# Editing a nanobody against a DUF4352 domain-containing protein

The target was a DUF4352 domain-containing protein from Halorubraceae.

Target sequence: MRRRRLLVLLAALGLGGGGVWATTDPPLPAREQIPEPTERPSTDTATATATATATPVPEYSETKTYGGKSLTVAAPETRRTLKFEDETVTAEDGSVFLLLKLTTTNVGDQSMNVPSMFGVRTEEGETEIREQYVADSRERILSPERKLFGEVAVYWPEATNGGWLYAEIPADASTVTFVWFFTTRVRDEEDREITYRVPVPD

Starting nanobody, numbered sequentially: QVQLVESGGGLVQPGGSLRLSCVDSRSDFDYNYMNWYRQAPGKERELVAALASNGGTGYADSVKGRFTISRDNAKNTVYLQMRDLKPEDTAVYYCNLVPRIRGEKDPWGQGTQVTVSS

Structure prediction before any mutation:
């Protein structure tokens, strides 16, 4: 590859000069967004489709639906550091970052808010209730590049939206509870916690 | 109870502009979503614009590119900047602030009338 990072050019177009680089060279490189492995259901034709690439061990992927919205939480991954355009962030001693891929579809019949209130709870005693784990001022994590969830606030029927979230968790956690806090936009709907029990990979 | 006050509506000619405001007088201004809805006579209330706490925005197709939602945390205020207004934008506009913390009732204001006519 020798593609330049096109995204930096787009950012420079937006706000005066940031991220300028010379033509000709390497960085949007093979660093293109690498598709995350997805959970693959068992299939009789898996040998025909999977022969090109070894299929990973089944990954976590779980979909739940409430209030006209479906939300899939998938592809848990851990890292000690997260690279952003403006800095690299390292987890506290004894902690790691958990990354999750979210996908949501409006399965109702009207435009609605995209889900945006999430939290992570550990198994050990005290439940940590919070919070959005989206970097408000950032668009993506680098190396590999991953678009962060939360860019879009409204979607129409049948529309799908997705992206990544991250949260700092204890390094020795083997599972966490990911919480989708459904908060109503109208008086007659009830608030609800929708939970996903997510395995934490090594 | 949370009390929302919308303002900034009025009569405007096609192509004109208005800025709506929504002030929450009893809030720490910590919301998951800040929404604008509108309801034209004889029609269902529709979501027009939303701003998420993380800065994400969204707009109905009918207003995209013409309307902008924003907030000023120091003033506990949400704005809807409306440009290039059309007769079909005529409606009562409501703000709706979806709280971050459960248990708070989902407040609606009384709305502000926007009328676009030549």
């Amino acid at each position: 590859m020798r593609r330049r990072r096109l995204l930096v050019l787009l950012a420079a177009l937006g706000l005066g000069g940031g991220g300028v680089w010379a033509t000709t060279d390497p960085p949007l490189p093979a660093r293109e967004q690498i598709p995350e492995p997805t959970e693959r259901p068992s299939t009789d034709t898996a040998t025909a489709t999977a022969t090109a690439t070894a299929t990973p061990v089944p990954e976590y992927s779980e979909t739940k639906t409430y209030g006209g919205k479906s939300l899939t939480v998938a592809a848990p991954e851990t890292r000690r550091t997260l690279k952003f355009e403006d800095e690299t962030v390292t987890a506290e001693d004894g902690s790691v970052f958990l990354l999750l891929k979210l996908t949501t579809t409006n399965v109702g019949d009207q435009s609605m808010n995209v889900p945006s209130m999430f939290g992570v709870r550990t198994e050990e005693g005290e439940t940590e209730i919070r919070e959005q784990y989206v970097a408000d001022s950032r668009e993506r994590i680098l190396s590999p590049e991953r678009k962060l969830f939360g860019e879009v606030a409204v979607y129409w029927p049948e529309a799908t939206n997705g992206g990544w979230l991250y949260a700092e968790i204890p390094a020795d956690a083997s599972t966490v509870t990911f919480v989708w806090f459904f908060t109503t936009r109208v008086r007659d709907e009830e608030d609800r916690e929708i939970t996903y029990r997510v395995p934490v990979p090594d | 109870q949370v009390q929302l006050v919308e303002s900034g509506g009025g009569l405007v000619q096609p192509g004109g502009s208005l800025r709506l405001s929504c002030v929450d007088s009893r809030s720490d201004f910590d919301y998951n979503y800040m929404n604008w809805y509108r309801q034209a006579p004889g029609k269902e209330r529709e979501l027009v614009a939303a701003l998420a706490s993380n800065g994400g925005t969204g707009y109905a197709d009918s207003v995209k590119g013409r309307f902008t939602i924003s907030r000023d945390n120091a003033k506990n205020t949400v704005y809807l900047q409306m440009r290039d207004l059309k007769p079909e934008d005529t409606a009562v506009y409501y703000c709706n602030l979806v709280p971050r913390i459960r248990g708070e009732k989902d407040p609606w204001g009384q709305g502000t009338q926007v009328t676009v006519s030549s």

Every structure and every effect on binding described here was computed rather than measured.

## Mutant 1: Y33R + I101V + D106Y

The starting nanobody was the first template. Its CDR1 residue Y33 lay against target N113, V114, S116 and A153, hydrogen-bonding to the V114 backbone. In CDR3, I101 had no stable partner and D106 rested against target R185.

When Y33R + I101V + D106Y was introduced, predicted binding declined, and the template was kept. The nanobody docked differently, with R33 forming salt bridges to target E131 and E193 but sitting near the positive R121. Binder Y106 lost the R185 contact. Removing the ring at 33 probably helped unseat the original arrangement.

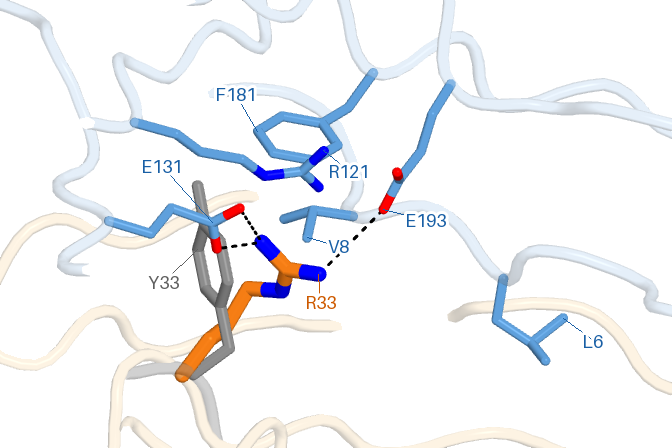
Y33R near target R121, E131, F181 and E193, with the old binder overlaid on the new pose (old side chain gray, new orange, target blue). Only one of the repeated predictions is pictured each time, with dashes for its possible hydrogen bonds; the text follows the consensus of the predictions, so the two can differ.

## Mutant 2: Y33F + T57N

Y33F removed the hydroxyl from the CDR1 ring beside target N113, V114, S116 and A153. In CDR2, T57 grazed target A153.

For this mutant, predicted binding strength grew, and it became the template. F33 exchanged target V114 for Y133, while N57 still grazed A153. In the shifted pose, binder A52 and N54 also met Y133, and R102 gained a salt bridge to target E126. Better packing around Y133 may explain the gain, though neither edit was tested alone.

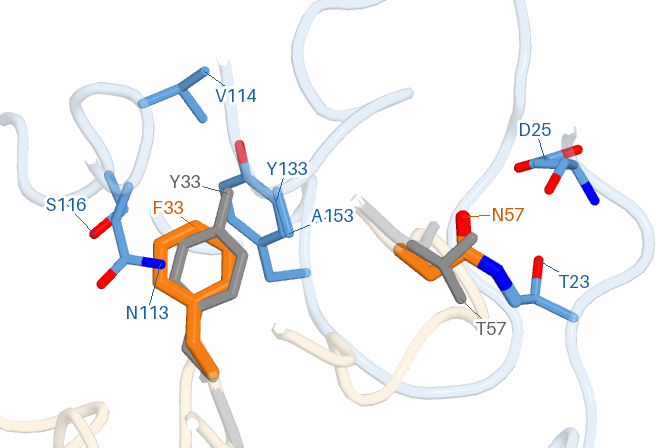
Y33F + T57N near target N113, S116, Y133 and A153, with the old binder overlaid on the new pose.

## Mutant 3: F33L + Y59L + D106N

Binder F33 contacted target N113, S116, Y133 and A153. Y59 in CDR2 lay against target P27, and D106 in CDR3 formed a salt bridge with target R185.

Under these edits, predicted affinity fell sharply, so they were dropped. No reliable pose emerged. Losing two rings and a complementary charge could all have contributed.

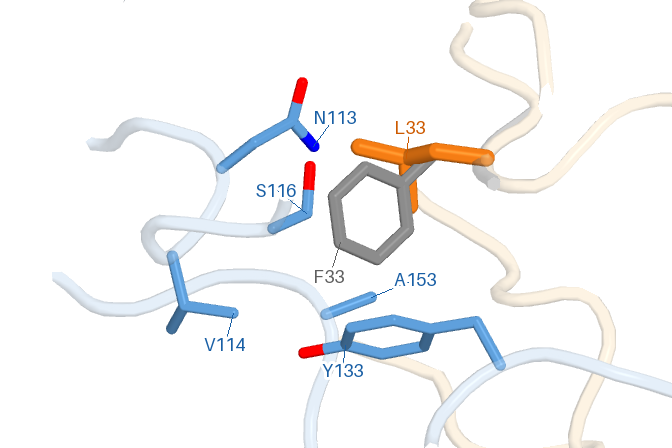
F33L overlaid on the template's pose, near target N113, S116, Y133 and A153.

## Mutant 4: A50H + R102Y

A50 in CDR2 lightly touched target N113, A153 and V154. R102 in CDR3 paired with target E126, E128 and E193, lying against F181 and near R121.

When both edits entered the template, modelled binding declined steeply, and neither was kept. The complex could not be placed with confidence. Tyrosine cannot balance three carboxylates, and histidine may have been too large for position 50.

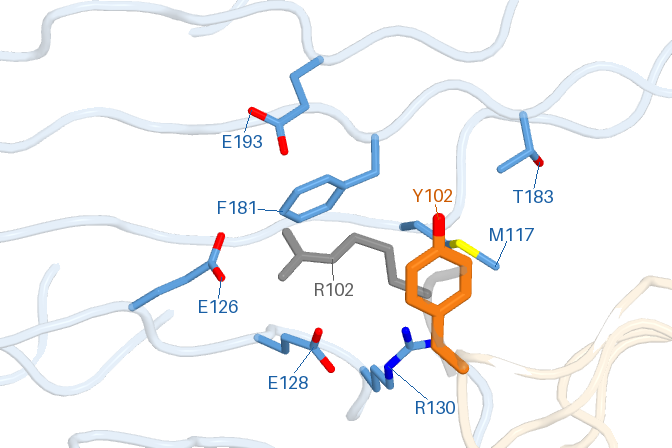
R102Y overlaid on the template's pose, near target E126, E128, F181 and E193.

## Mutant 5: D30Y + A52D

D30 in CDR1 had no lasting contact, whereas A52 in CDR2 sat against target Y133.

For this pair, computed binding strength shrank, and the template stood. Y30 found no partner, and D52 only skimmed target G150 through A153. Binder N32 and F33 lost Y133, and N54 lost its hydrogen bond to target G150. A carboxylate was probably a poor substitute for a methyl group beside the aromatic ring.

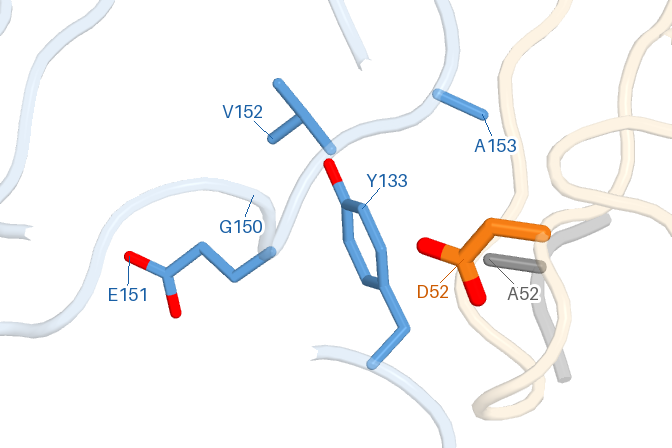
A52D beside target Y133 and G150 through A153.

## Mutant 6: S53D + G55L + N57M

Within CDR2, S53 brushed target Y133, V134 and A135, G55 had no stable contact, and N57 grazed target A153.

Under these edits, expected affinity moved downward, and they were discarded. Neither L55 nor M57 engaged the target. D53 still brushed Y133, but binder N32, F33 and A52 lost their packing against it, suggesting that the altered loop sat less snugly.

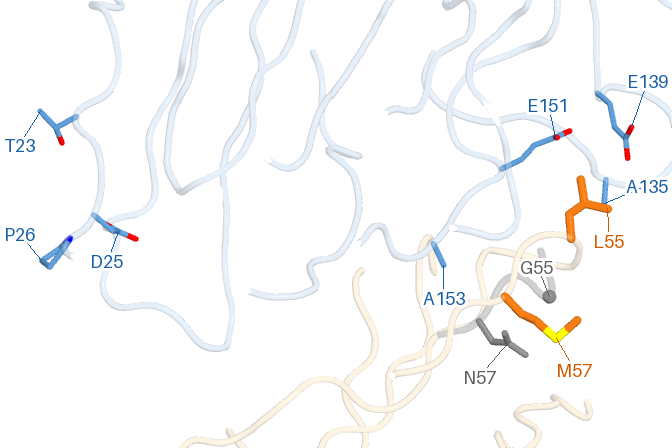
G55L + N57M near target D25, A135, E151 and A153.

## Mutant 7: L51M + N57V

The CDR2 residues L51 and N57 made only glancing contacts, with target W21 and A153 respectively.

When L51M + N57V was introduced, predicted binding declined, leaving the template unchanged. Neither new side chain held a contact. Binder R102 gained target M117, but N54 lost its bond to the target G150 backbone. The edits may have acted indirectly, by repositioning CDR2.

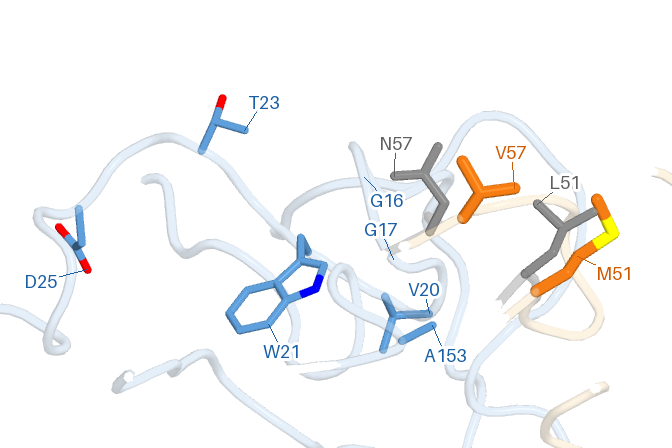
L51M + N57V near target W21, T23, D25 and A153.

## Mutant 8: N54V + N57M

In CDR2, N54 lay against target Y133 and hydrogen-bonded to the G150 backbone, while N57 skimmed target A153.

For this mutant, modelled binding weakened, and the template was retained. V54 and M57 preserved the Y133 and A153 contacts, but a valine side chain cannot hydrogen-bond. Binder N32 also lost its bond to target S116, and both N32 and F33 left Y133. The N54 amide may therefore help seat both loops.

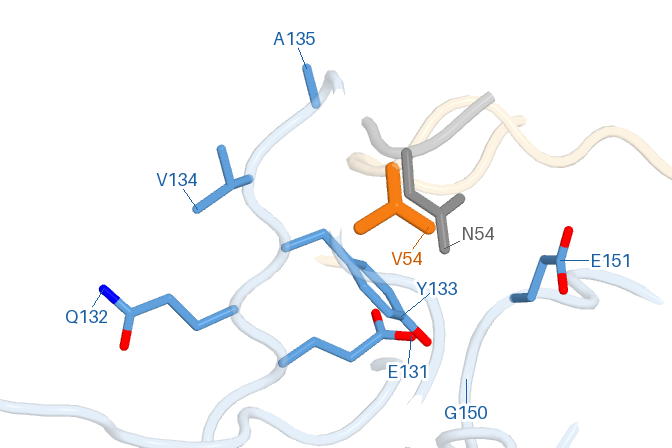
N54V near target Y133, V134, G150 and E151.

## Mutant 9: G58N + Y59W + P99D

In CDR2, G58 brushed target A153 and V154, and Y59 rested on target P27. P99 in CDR3 grazed target M117.

Under the three edits, predicted affinity dropped, and none was kept. W59 reached target W156, N58 had no steady partner, and D99 still grazed M117. The shift cost binder N32 its contact with target Y133, and R102 its salt bridge to target E126, plausibly outweighing the new packing.

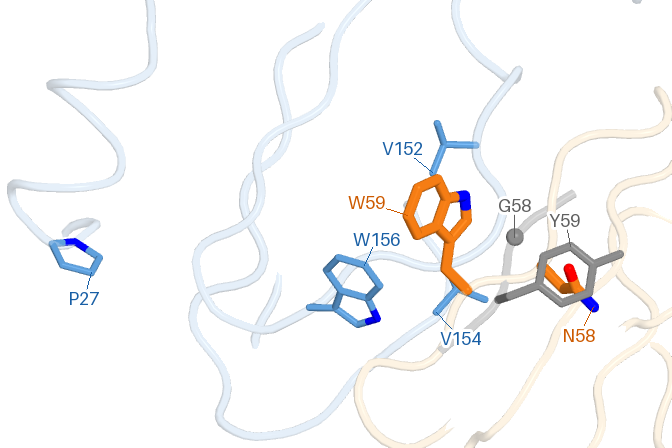
G58N + Y59W near target P27, V152, V154 and W156.

## Mutant 10: N54K + G56L

Binder N54 linked CDR2 to target Y133 and G150, while nearby G56 lightly touched target E151 and A153.

When N54K + G56L was introduced, computed binding declined, and the template stayed. K54 bonded instead to the backbone of target D136 and R138, and L56 made backbone hydrogen bonds with E151 and A153. However, binder A52 lost Y133. The larger residues may have bought new bonds at the cost of the loop's fit.

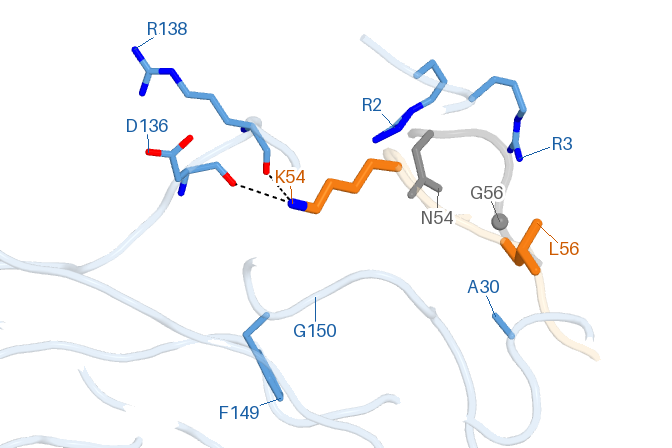
N54K + G56L near target D136, R138 and G150, with the old binder overlaid on the new pose.

## Mutant 11: Y31E + R100F

Y31 in CDR1 just reached target Y133. R100 in CDR3 lay along target R130 and V134 and hydrogen-bonded to the Y133 backbone.

For this pair, predicted binding strength shrank greatly, and both edits were dropped. No dependable pose was found, so the cause remained uncertain, although a phenylalanine side chain could not replace arginine as a hydrogen-bond donor.

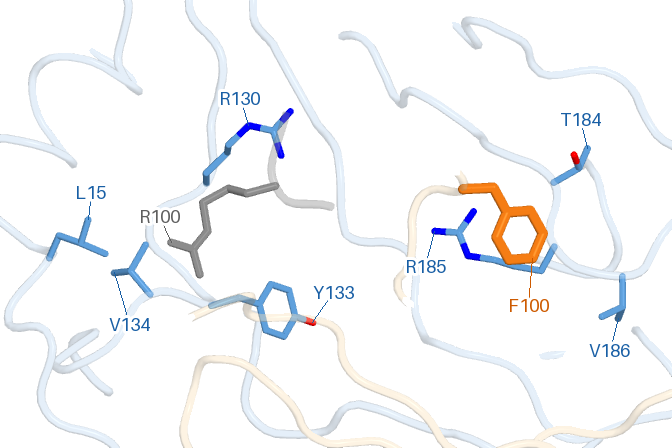
R100F overlaid on the template's pose, near target R130, Y133 and V134.

## Mutant 12: N54D + G56A + G58V

In CDR2, N54 contacted target Y133 and the G150 backbone. G56 skimmed target E151 and A153, and G58 skimmed A153 and V154.

Under these edits, expected affinity moved far downward, and the template was kept. The pose was unresolved. Aspartate lacks the amide needed to donate to a backbone carbonyl and might repel target E151. Replacing two glycines could also have strained the loop.

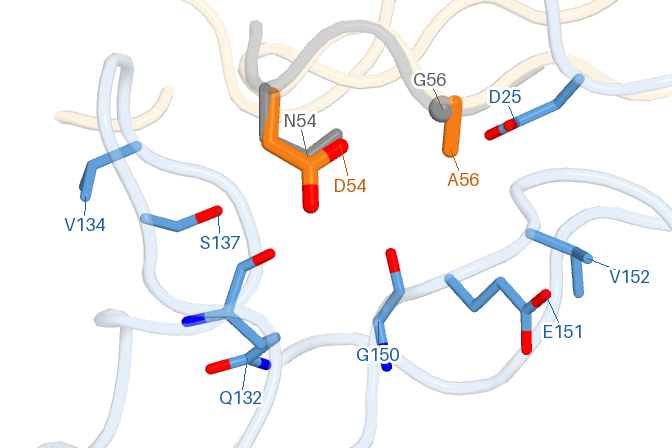
N54D + G56A overlaid on the template's pose, near target S137, G150, E151 and V152.

## Mutant 13: F33Y + I101R

F33Y restored the hydroxyl to the CDR1 ring that touched target N113, S116, Y133 and A153. I101 in CDR3 brushed target M117 and R130.

When the pair was introduced, predicted binding declined, and neither edit was retained. Y33 regained its bond to the target V114 backbone, but it and binder N32 lost Y133. R101 sat near the similarly charged R130. Either lost packing or repulsion could account for the decline.

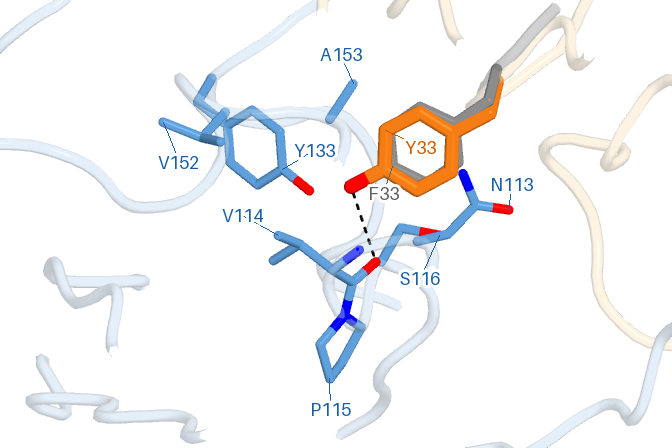
F33Y among target N113, V114, S116, Y133 and A153.

## Mutant 14: A52L + Y59L + N96Q

The CDR2 residues A52 and Y59 rested on target Y133 and P27 respectively, and N96 in CDR3 grazed target R185.

For this mutant, modelled binding weakened severely, and the template stood. No trustworthy pose resulted. Leucine at 52 may have crowded Y133, but Y59L, shared with mutant 3, was also suspect.

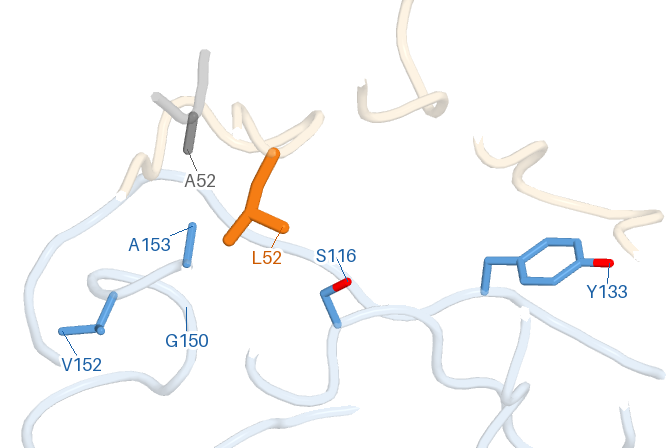
A52L near target S116, Y133, V152 and A153.

## Mutant 15: G56A + N57Y + G103K

In CDR2, G56 lightly touched target E151 and A153, and N57 grazed A153. G103 in CDR3 had no stable partner.

Under these edits, predicted affinity moved upward, and the mutant became the template. A56 nestled against target Y133 and V152, and Y57 reached target E32. K103 remained unengaged, although the shift brought binder D61 onto target W156 and bonded binder K105 to the target T184 backbone. Added CDR2 packing was the likeliest benefit. G56A had also appeared in mutant 12, so any value it had depended on context.

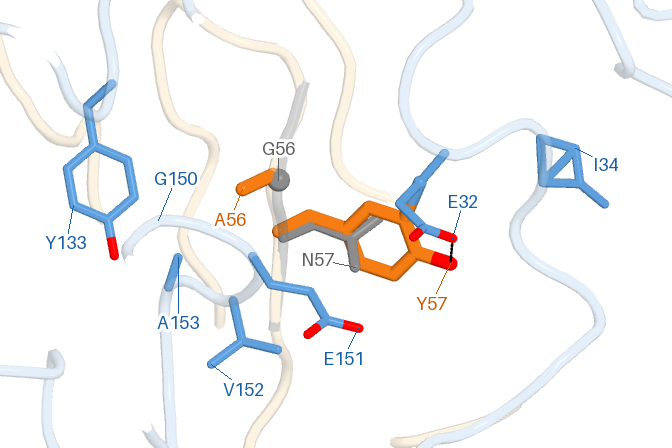
G56A + N57Y near target E32, Y133 and V152, with the old binder overlaid on the new pose.

## Mutant 16: N32F + I101T

In the new template, N32 of CDR1 hydrogen-bonded to both the side chain and backbone of target S116 and touched Y133. I101 in CDR3 lay against target E128 and R130.

When N32F + I101T was introduced, computed binding declined sharply, and the edits were discarded. F32 touched S116 without either hydrogen bond, and T101 only skimmed target M117 and R130. Lost polar pairing and thinner packing probably both mattered.

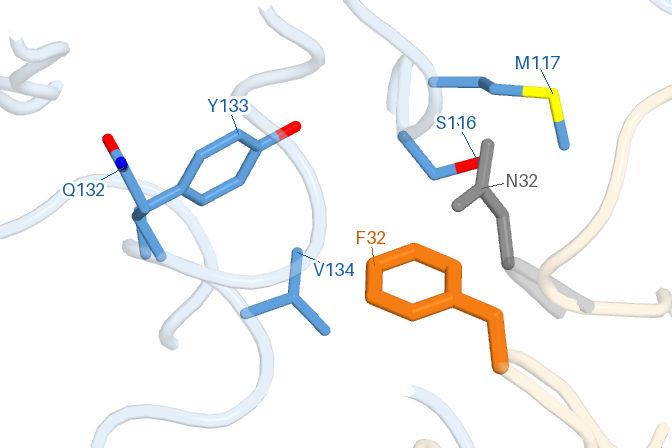
N32F near target S116, M117 and Y133.

## Mutant 17: N32F + Y57T

Binder N32, the CDR1 partner of target S116 and Y133, was replaced together with Y57, the CDR2 ring lying on target E32.

For this pair, predicted binding strength shrank markedly, and the template was kept. F32 again made no hydrogen bonds to S116, and T57 merely brushed target A153. Two large losses sharing N32F implicated the missing amide, although that edit was never tested alone.

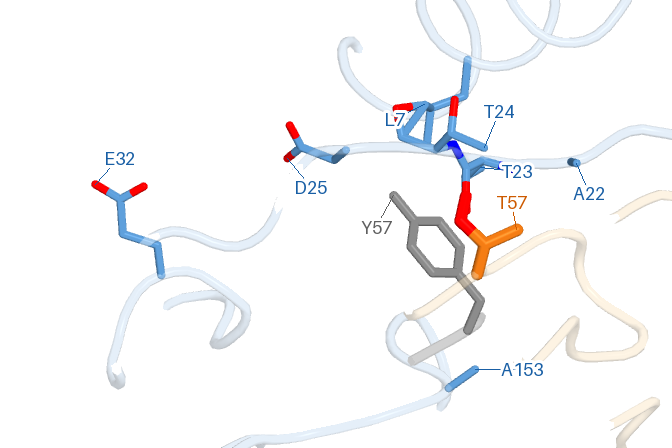
Y57T near target D25, E32 and A153.

## Mutant 18: G58S + I101Y

G58 in CDR2 grazed target A153 and V154, while I101 in CDR3 contacted target E128 and R130.

Under these edits, modelled affinity moved downward, and neither was kept. S58 settled against V154, but Y101 retained only R130. In the framework, W108 gained a bond to the target R185 backbone, while L47 lost target N113, and D61 and K64 lost target W156. The added bulk may have displaced more contacts than it supplied.

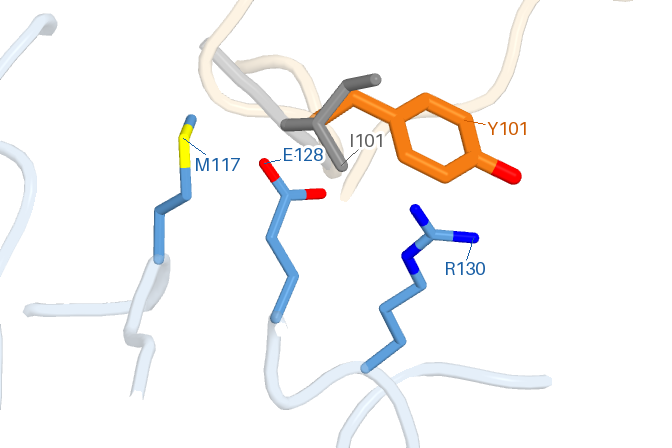
I101Y near target M117, E128 and R130.

## What the target wants from a binder

The best design was mutant 15, carrying Y33F + G56A + T57Y + G103K relative to the starting nanobody, and it was predicted to bind far better than that design.

Final sequence: QVQLVESGGGLVQPGGSLRLSCVDSRSDFDYNFMNWYRQAPGKERELVAALASNGAYGYADSVKGRFTISRDNAKNTVYLQMRDLKPEDTAVYYCNLVPRIRKEKDPWGQGTQVTVSS

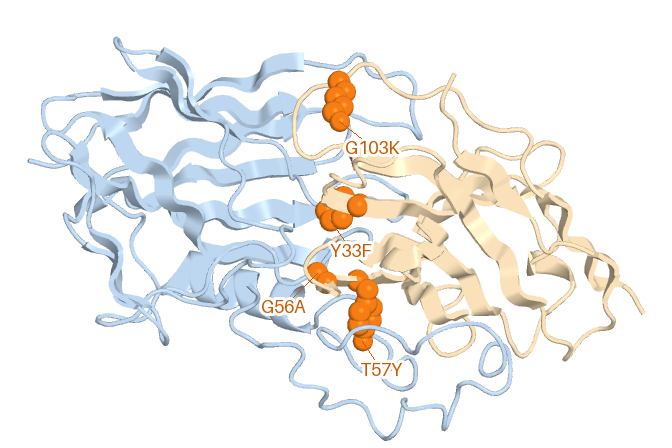
The final complex, with the target pale blue, the binder pale orange and side chains that differ from the start as orange spheres.

The predictions favored a binder that surrounds target Y133, using phenylalanine at 33, small alanines at 52 and 56, and asparagines at 32 and 54. Those amides also hydrogen-bonded to the target, N32 to S116 and N54 to S137 and G150. Tyrosine at 57 extended the interface to target E32.

In CDR3, they favored arginine at 100 against target R130 and V134, isoleucine at 101 against target E128 and R130, and arginine at 102 facing the target's acidic E126, E128 and E193. Binder Y37, K105, D106 and W108 gathered around target R185.

The predictions disfavored mutants that removed the amides at 32 or 54, put bulk or charge at 52, or replaced G58, Y59, R100 or R102. Because edits always came in groups, these preferences remain inferences. New contacts generally did not pay when the existing packing around target Y133 was lost.